The target is a type II toxin-antitoxin system Phd/YefM family antitoxin from Cyanophyceae: MLSRDISYSEAEANLDQLLNQVYDESNIIVIKRENNKNIALISESELSSFLECVYLLRSPENAKRLFQSLE

The starting design is a 90-residue minibinder: SKLDAIIDRMVKANNKFLDILEEGPQNASAETLIDMPYEAQSLIREAEGYPAIQKLLKMLEKILLAILIANADKARANGIPVDVEEFKNQ

The two are predicted to dock like this:
Amino acid sequence: MLSRDISYSEAEANLDQLLNQVYDESNIIVIKRENNKNIALISESELSSFLECVYLLRSPENAKRLFQSLE
Amino acid sequence: SKLDAIIDRMVKANNKFLDILEEGPQNASAETLIDMPYEAQSLIREAEGYPAIQKLLKMLEKILLAILIANADKARANGIPVDVEEFKNQ
């Protein structure tokens, strides 16, 4: 699934809908702002899941231990 | 094994992503910003049959695409053709 962007003015006008979309669809949406000061919205739960995986996957040994049981 | 190869590539992609975070995504090269989402997409296709791995790769892909979209103007200004609309519509 591709990430989507939205202008700052559209995000401001539709904030509740935007937040629900990010949470309900597990999407990452980029708010485009002046001077490329863009903000990516991600739910806290999706961010926490990703960070846990990133830390585990730093080591090939941990990654292989985690996934080689799938064979 | 096929699974070992997929895991090794995933670890390498994950470590390149951590390099982007350490450098700051706004400082990453345009080539890196474009190549990383394509690598994630390639790995997702290769990991058919391993849904737990595909799920993690799809999470990585979403973040890499968001970074690319957030920095797309920079990538275009450095002369690399980026069709961000193609990524958004997949």
């Amino acid at each position: 699934m591709l990430s989507r962007d939205i202008s700052y003015s559209e995000a401001e006008a539709n904030l509740d809908q935007l937040l629900n979309q990010v949470y309900d669809e597990s999407n990452i949406i980029v708010i485009k702002r002046e001077n490329n000061k863009n903000i990516a919205l991600i739910s806290e739960s999706e961010l926490s899941s990703f960070l846990e995986c990133v830390y585990l996957l730093r080591s090939p040994e941990n990654a292989k231990r985690l996934f080689q049981s799938l064979e | 094994s096929k699974l070992d190869a997929i895991i090794d590539r995933m670890v390498k992609a994950n470590n390149k992503f951590l390099d982007i975070l350490e450098e700051g995504p706004q400082n990453a090269s345009a080539e890196t910003l474009i190549d990383m989402p394509y690598e994630a997409q390639s790995l997702i296709r290769e990991a058919e049959g391993y849904p737990a791995i595909q799920k993690l790769l799809k999470m990585l892909e979403k973040i890499l695409l968001a970074i690319l979209i957030a920095n797309a103007d920079k990538a275009r200004a450095n002369g690399i053709p980026v069709d961000v609309e193609e990524f958004k519509n997949q």

The site has two parts. The target's helices offer hydrophobic side chains such as Phe50, Val54, Leu57 and Phe67, while its strands carry Ile28 and Val30, bordered by charged Asp5 and Lys32. The binder meets them mainly with its first and third helices.

All structures and binding changes here are computed predictions, unconfirmed by measurement. Each step mutates the best binder so far, the working design, and is compared with it.

## Step 1: Ile69Asp/Asn89Val

Binder Ile69 rests against target Ser3, Asp5 and Val30, and binder Asn89 grazes target Leu2. Can this pair be regarded as beneficial? No, it is predicted to be inconsequential and is dropped. Asp69 forms a salt bridge with target Lys32 but sits near target Asp5, so attraction and repulsion may cancel. Val89 makes no lasting contact.

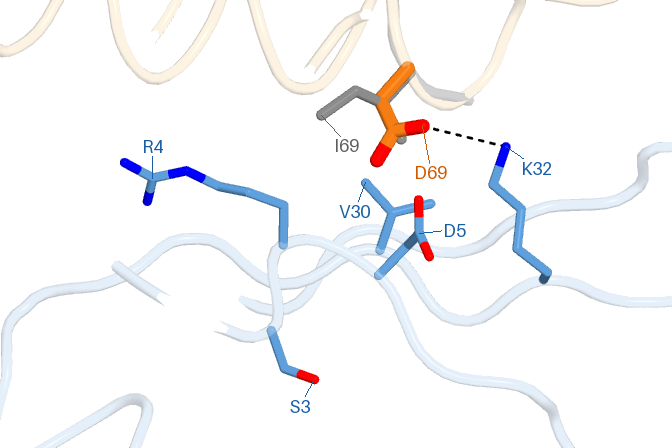
Ile69Asp, with the old side chain gray, the new one orange, and target residues including Asp5, Val30 and Lys32 blue. Throughout, dashed lines are the polar contacts of just the one model drawn; some don't hold up in repeat predictions, and the text doesn't count them.

## Step 2: Arg45Glu/Gly49Lys/Asp83Asn

These residues, in the binder's second helix and loops, have no stable hold on the target. Does the variant gain or lose affinity? Neither: predicted affinity is about the same, probably because the replacements also stay out of contact. The working design stands.

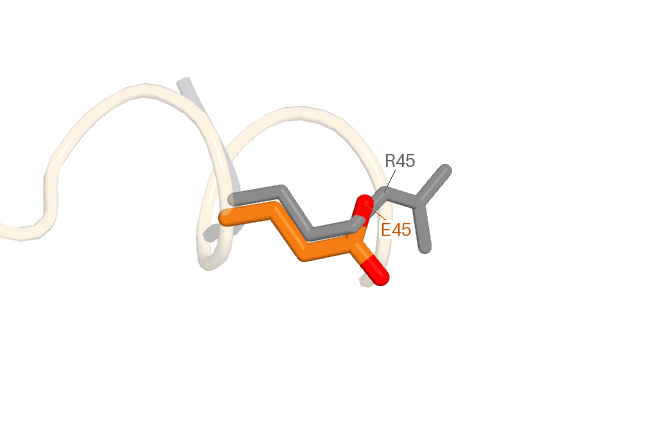
Arg45Glu, with no target residue near enough to draw.

## Step 3: Lys62Glu/Asp73Gln

In the third helix, binder Lys62 pairs with target Glu46, leans on target Ile28 and hydrogen-bonds to target Ser3 and Ser26. Binder Asp73 brushes target Asn36. Gain, loss, or wash? A large predicted loss, so neither mutation stays. There is no reliable bound structure to inspect, but an acid facing target Glu46 could turn attraction into repulsion.

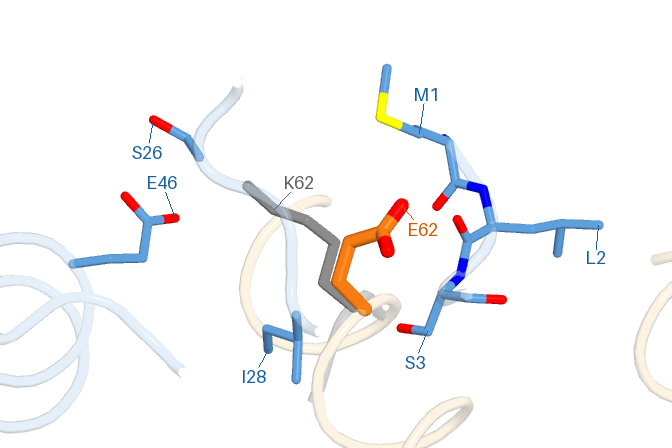
Lys62Glu laid onto the working design's pose, near target Ser26, Ile28 and Glu46.

## Step 4: Met59Gln/Asn89Trp

Binder Met59, in the third helix, lies against target Ser49 and Phe50, while binder Asn89 skims target Leu2. Do these mutations help engage the target? No, they make little predicted difference and are set aside. Gln59 keeps only glancing contacts and Trp89 has no steady partner, suggesting that methionine's packing is dispensable.

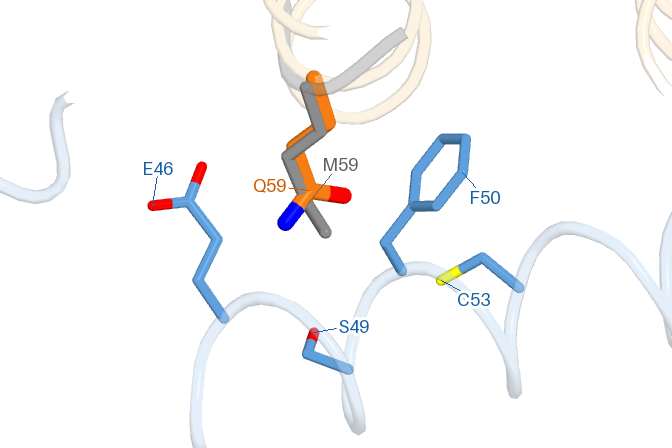
Met59Gln beside target Glu46, Ser49, Phe50 and Cys53.

## Step 5: Lys62Trp/Glu86Tyr

Binder Lys62 has its salt bridge to target Glu46, whereas Glu86, in the binder's fourth helix, is off the interface. Does affinity rise or fall? It is predicted to fall, and the working design is unchanged. The variant cannot be placed with confidence, though losing lysine's charge and adding bulk could explain the drop.

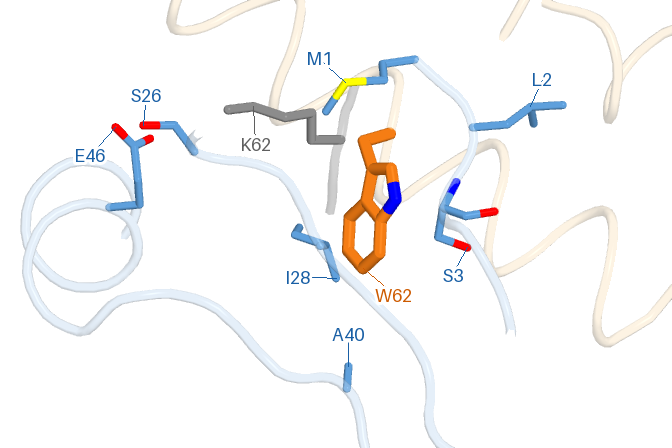
Lys62Trp among target residues including Ser26, Ile28 and Glu46.

## Step 6: Ala66Asn/Lys88Tyr

Binder Ala66 sits on target Ile28, and binder Lys88 forms a salt bridge with target Asp5. Is this a gain, a loss, or a wash? A predicted loss, and the pair is discarded. With no dependable model of the complex, both a polar group against target Ile28 and the missing charge are possible causes.

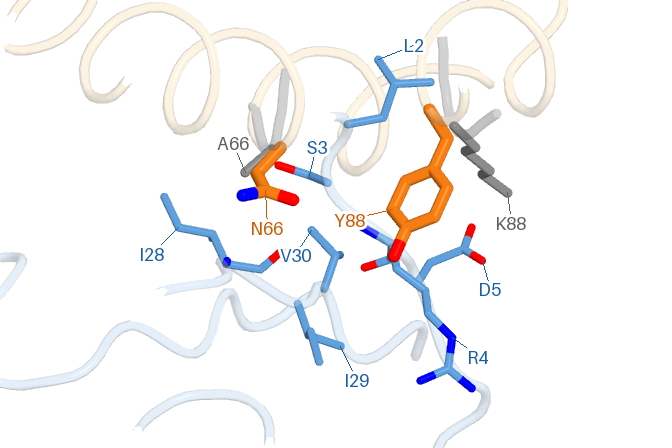
Lys88Tyr and Ala66Asn laid onto the working design's pose, near target Asp5, Ile28 and Val30.

## Step 7: Glu61Tyr/Ala66Phe

In the binder's third helix, Glu61 has no steady partner, and Ala66 touches target Ile28. Are aromatic rings here beneficial? No, the pair is predicted to be detrimental and is left behind. The binding geometry is uncertain, but both variants that enlarge residue 66 do worse, hinting at limited room. Neither isolates that mutation.

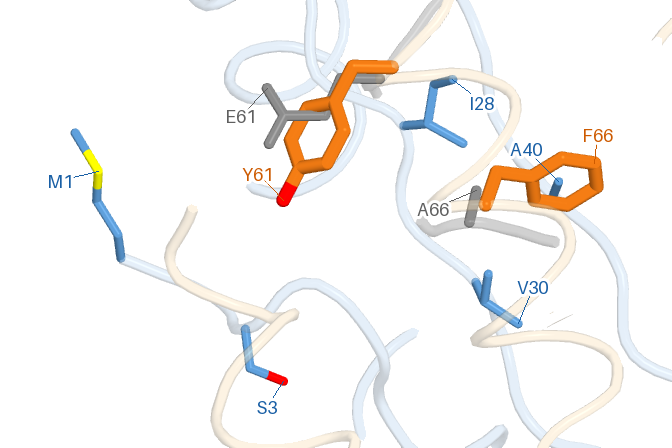
Ala66Phe and Glu61Tyr, with target residues including Ile28, Val30 and Ala40.

## Step 8: Leu3Lys/Lys88Glu

Binder Leu3, in the first helix, contacts target Gln68 and Glu71, and binder Lys88 pairs with target Asp5. Is affinity gained or lost? Neither, by prediction, so the working design stays. Lys3 forms a salt bridge with target Glu71 and a hydrogen bond to the backbone of target Phe67. Glu88 pairs with target Arg4, perhaps trading one salt bridge for an equivalent one.

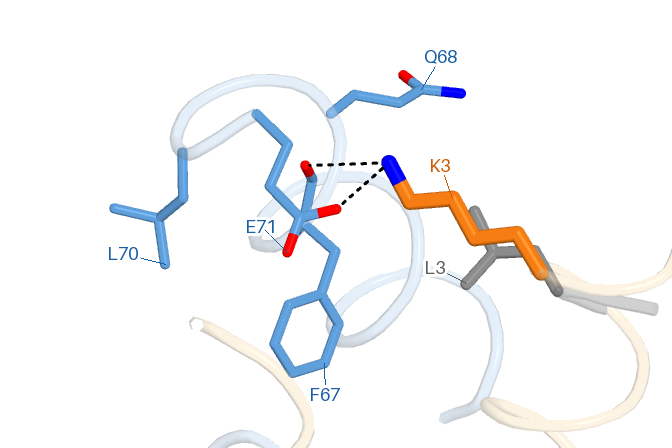
Leu3Lys beside target Phe67, Gln68, Leu70 and Glu71.

## Step 9: Asn14Leu/Met59Arg

Binder Asn14, in the first helix, touches target Val54 and Leu57 and hydrogen-bonds to their backbone. Binder Met59 lies on target Ser49 and Phe50. Gain, loss, or wash? A large predicted gain, and this becomes the working design.

Leu14 gives up the hydrogen bonds but presents a nonpolar side chain to the same nonpolar neighbors. Arg59 still packs against target Phe50, while adding a salt bridge to target Glu46 and a hydrogen bond to target Ser49. Arginine's long stem and charged tip plausibly suit this edge of a hydrophobic patch. Nearby packing also shifts, and the credit cannot be divided between the two mutations.

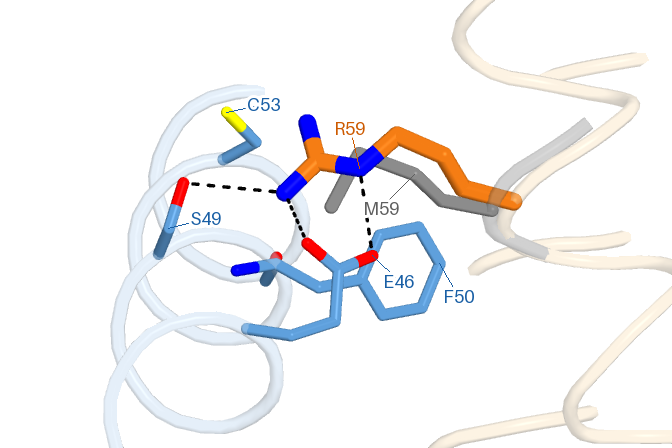
Met59Arg with target Glu46, Ser49, Phe50 and Cys53.

## Step 10: Leu3Lys/Pro25Val

Binder Leu3 rests on target Gln68 and Glu71, while Pro25 is in a binder loop off the interface. Does this combination benefit binding? No, its predicted effect is negligible, and it is not kept. Lys3 touches target Phe67 and hydrogen-bonds to its backbone, apparently an even exchange for leucine's contacts. Val25 finds no partner.

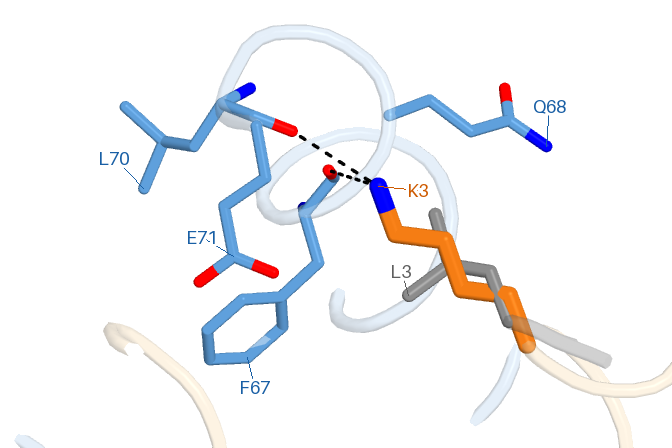
Leu3Lys near target Phe67, Gln68, Leu70 and Glu71.

## Step 11: Ile7Met/Met10Leu/Leu14Ile

Along the binder's first helix, Ile7 meets target Ala63, Lys64 and Phe67, Met10 meets target Phe67, and Leu14 meets target Val54 and Leu57. Does the variant gain or lose affinity? It loses a great deal of predicted affinity and is dropped.

The new side chains keep most of these partners, but Met7 loses target Lys64, and binder Leu3 and Asp4 let go of target Gln68. Side-chain shape may matter here as well as hydrophobicity, though no single mutation can be blamed.

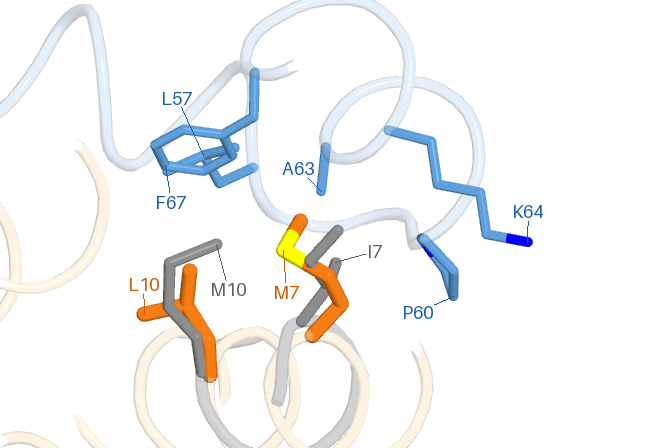
Ile7Met and Met10Leu, with target residues including Ala63, Lys64 and Phe67.

## Step 12: Ile7Met/Ala52Ile/Asp73Leu

Binder Ile7 and Ala52 both touch target Phe67, and binder Asp73 lies against target Asn36. Better, worse, or level? Far worse in the prediction, so the working design holds. No trustworthy bound structure emerges. Ile7Met is a suspect because it also appears in step 11, but crowding at binder position 52 or lost polarity at 73 could contribute.

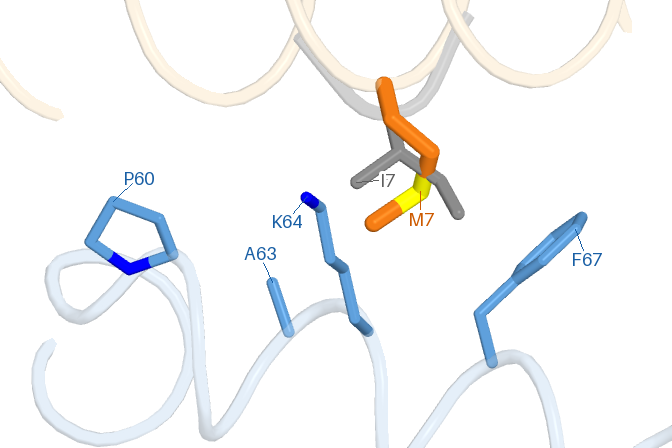
Ile7Met beside target Pro60, Ala63, Lys64 and Phe67.

## Step 13: Leu3Lys/Asn71Leu

Binder Leu3 contacts target Gln68 and Glu71, and Asn71, in the binder's third helix, has no regular contact. Can the pair be called beneficial? No, predicted binding hardly moves, and the pair is set aside. Lys3 again engages target Phe67 while Leu71 stays off the interface, which looks like another even trade.

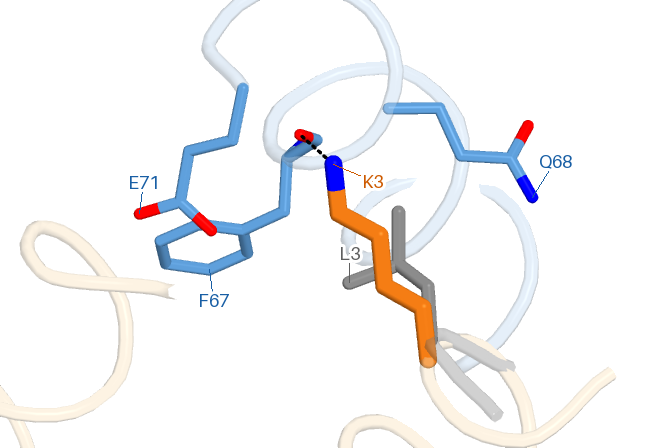
Leu3Lys with target Phe67, Gln68 and Glu71.

## Step 14: Gln41Arg/Ala77Glu

Neither Gln41, in the binder's second helix, nor Ala77, in its third, consistently reaches the target. Does affinity go up or down? Neither, by prediction, and nothing is carried forward. The likely reason is that the new charges find no steady partners.

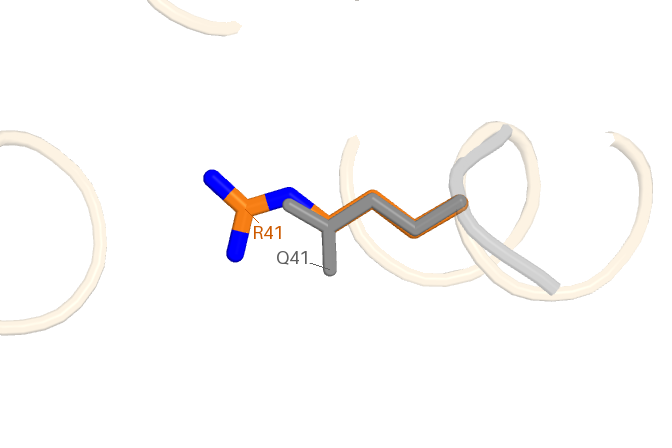
Gln41Arg, with no target residue within drawing range.

## Step 15: Leu3Lys/Pro37Leu

Binder Leu3 lies against target Gln68 and Glu71, while Pro37 sits off the interface in the binder's second helix. Gain, loss, or wash? A predicted gain, and both mutations join the working design.

Lys3 engages target Phe67 and pairs with target Glu71, and binder Asp73 gains a salt bridge to target Lys32. Yet earlier variants with Leu3Lys come out level, even with the same lysine contacts in step 8. Leu37 makes no steady target contact, but replacing a proline may stabilize its helix.

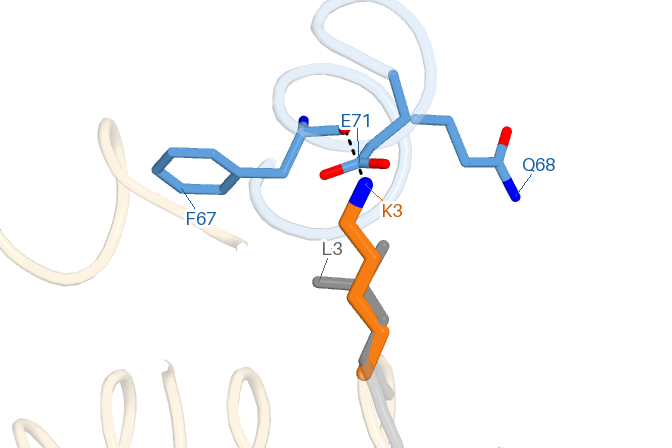
Leu3Lys alongside target Phe67, Gln68 and Glu71.

## Step 16: Ala5Lys/Glu61Asp/Ala77Asp

Ala5 is in the binder's first helix and Glu61 and Ala77 are in its third, all without lasting target contacts. Is this trio beneficial? Yes, predicted binding improves, and all three are kept.

Asp77 hydrogen-bonds to target Asn36, which the longer glutamate in step 14 does not. Binder Lys88 also regains its salt bridge to target Asp5, while binder Lys62 slips off target Ile28. The new polar contacts may explain the gain, although Lys5 and Asp61, still off the interface, could act indirectly.

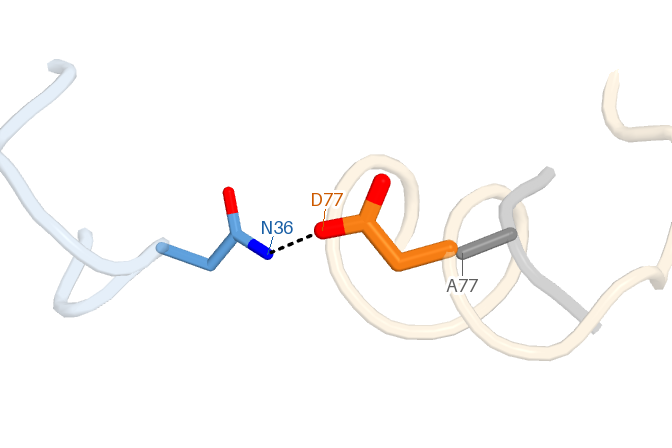
Ala77Asp beside target Asn36.

## What this target wants

The best design overall is the one from step 16: SKKDKIIDRMVKALNKFLDILEEGPQNASAETLIDMLYEAQSLIREAEGYPAIQKLLKRLDKILLAILIANADKARDNGIPVDVEEFKNQ

It carries Leu3Lys/Ala5Lys/Asn14Leu/Pro37Leu/Met59Arg/Glu61Asp/Ala77Asp and is predicted to bind far better than the start, with a confidently modelled interface.

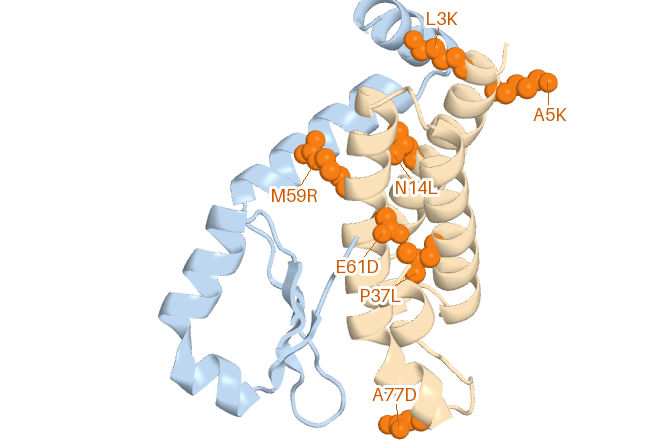
The final complex, with the target pale blue, the binder pale orange and the mutated side chains as orange spheres.

The predictions favor a hydrophobic center. Binder Ile7, Met10, Ala52 and Ile53 gather around target Phe67, and binder Leu14 and Leu18 cover target Val54. Binder Phe17, Leu56, Leu60 and Ile63 surround target Phe50, while the binder's small Ala66 fits against target Ile28.

At the rim, they favor complementary polar groups: binder Lys3, Arg59 and Lys88 face target Glu71, Glu46 and Asp5, and binder Asp8, Asp73 and Asp77 face target Lys64, Lys32 and Asn36, respectively. The largest predicted gain comes from leucine at binder position 14 together with arginine at 59.

The predictions argue against replacing binder Lys62, enlarging binder Ala66, or reshaping the first helix's hydrophobic face, particularly with Ile7Met. Each of these warnings rests on variants with several mutations, so the blame on any one position remains an inference.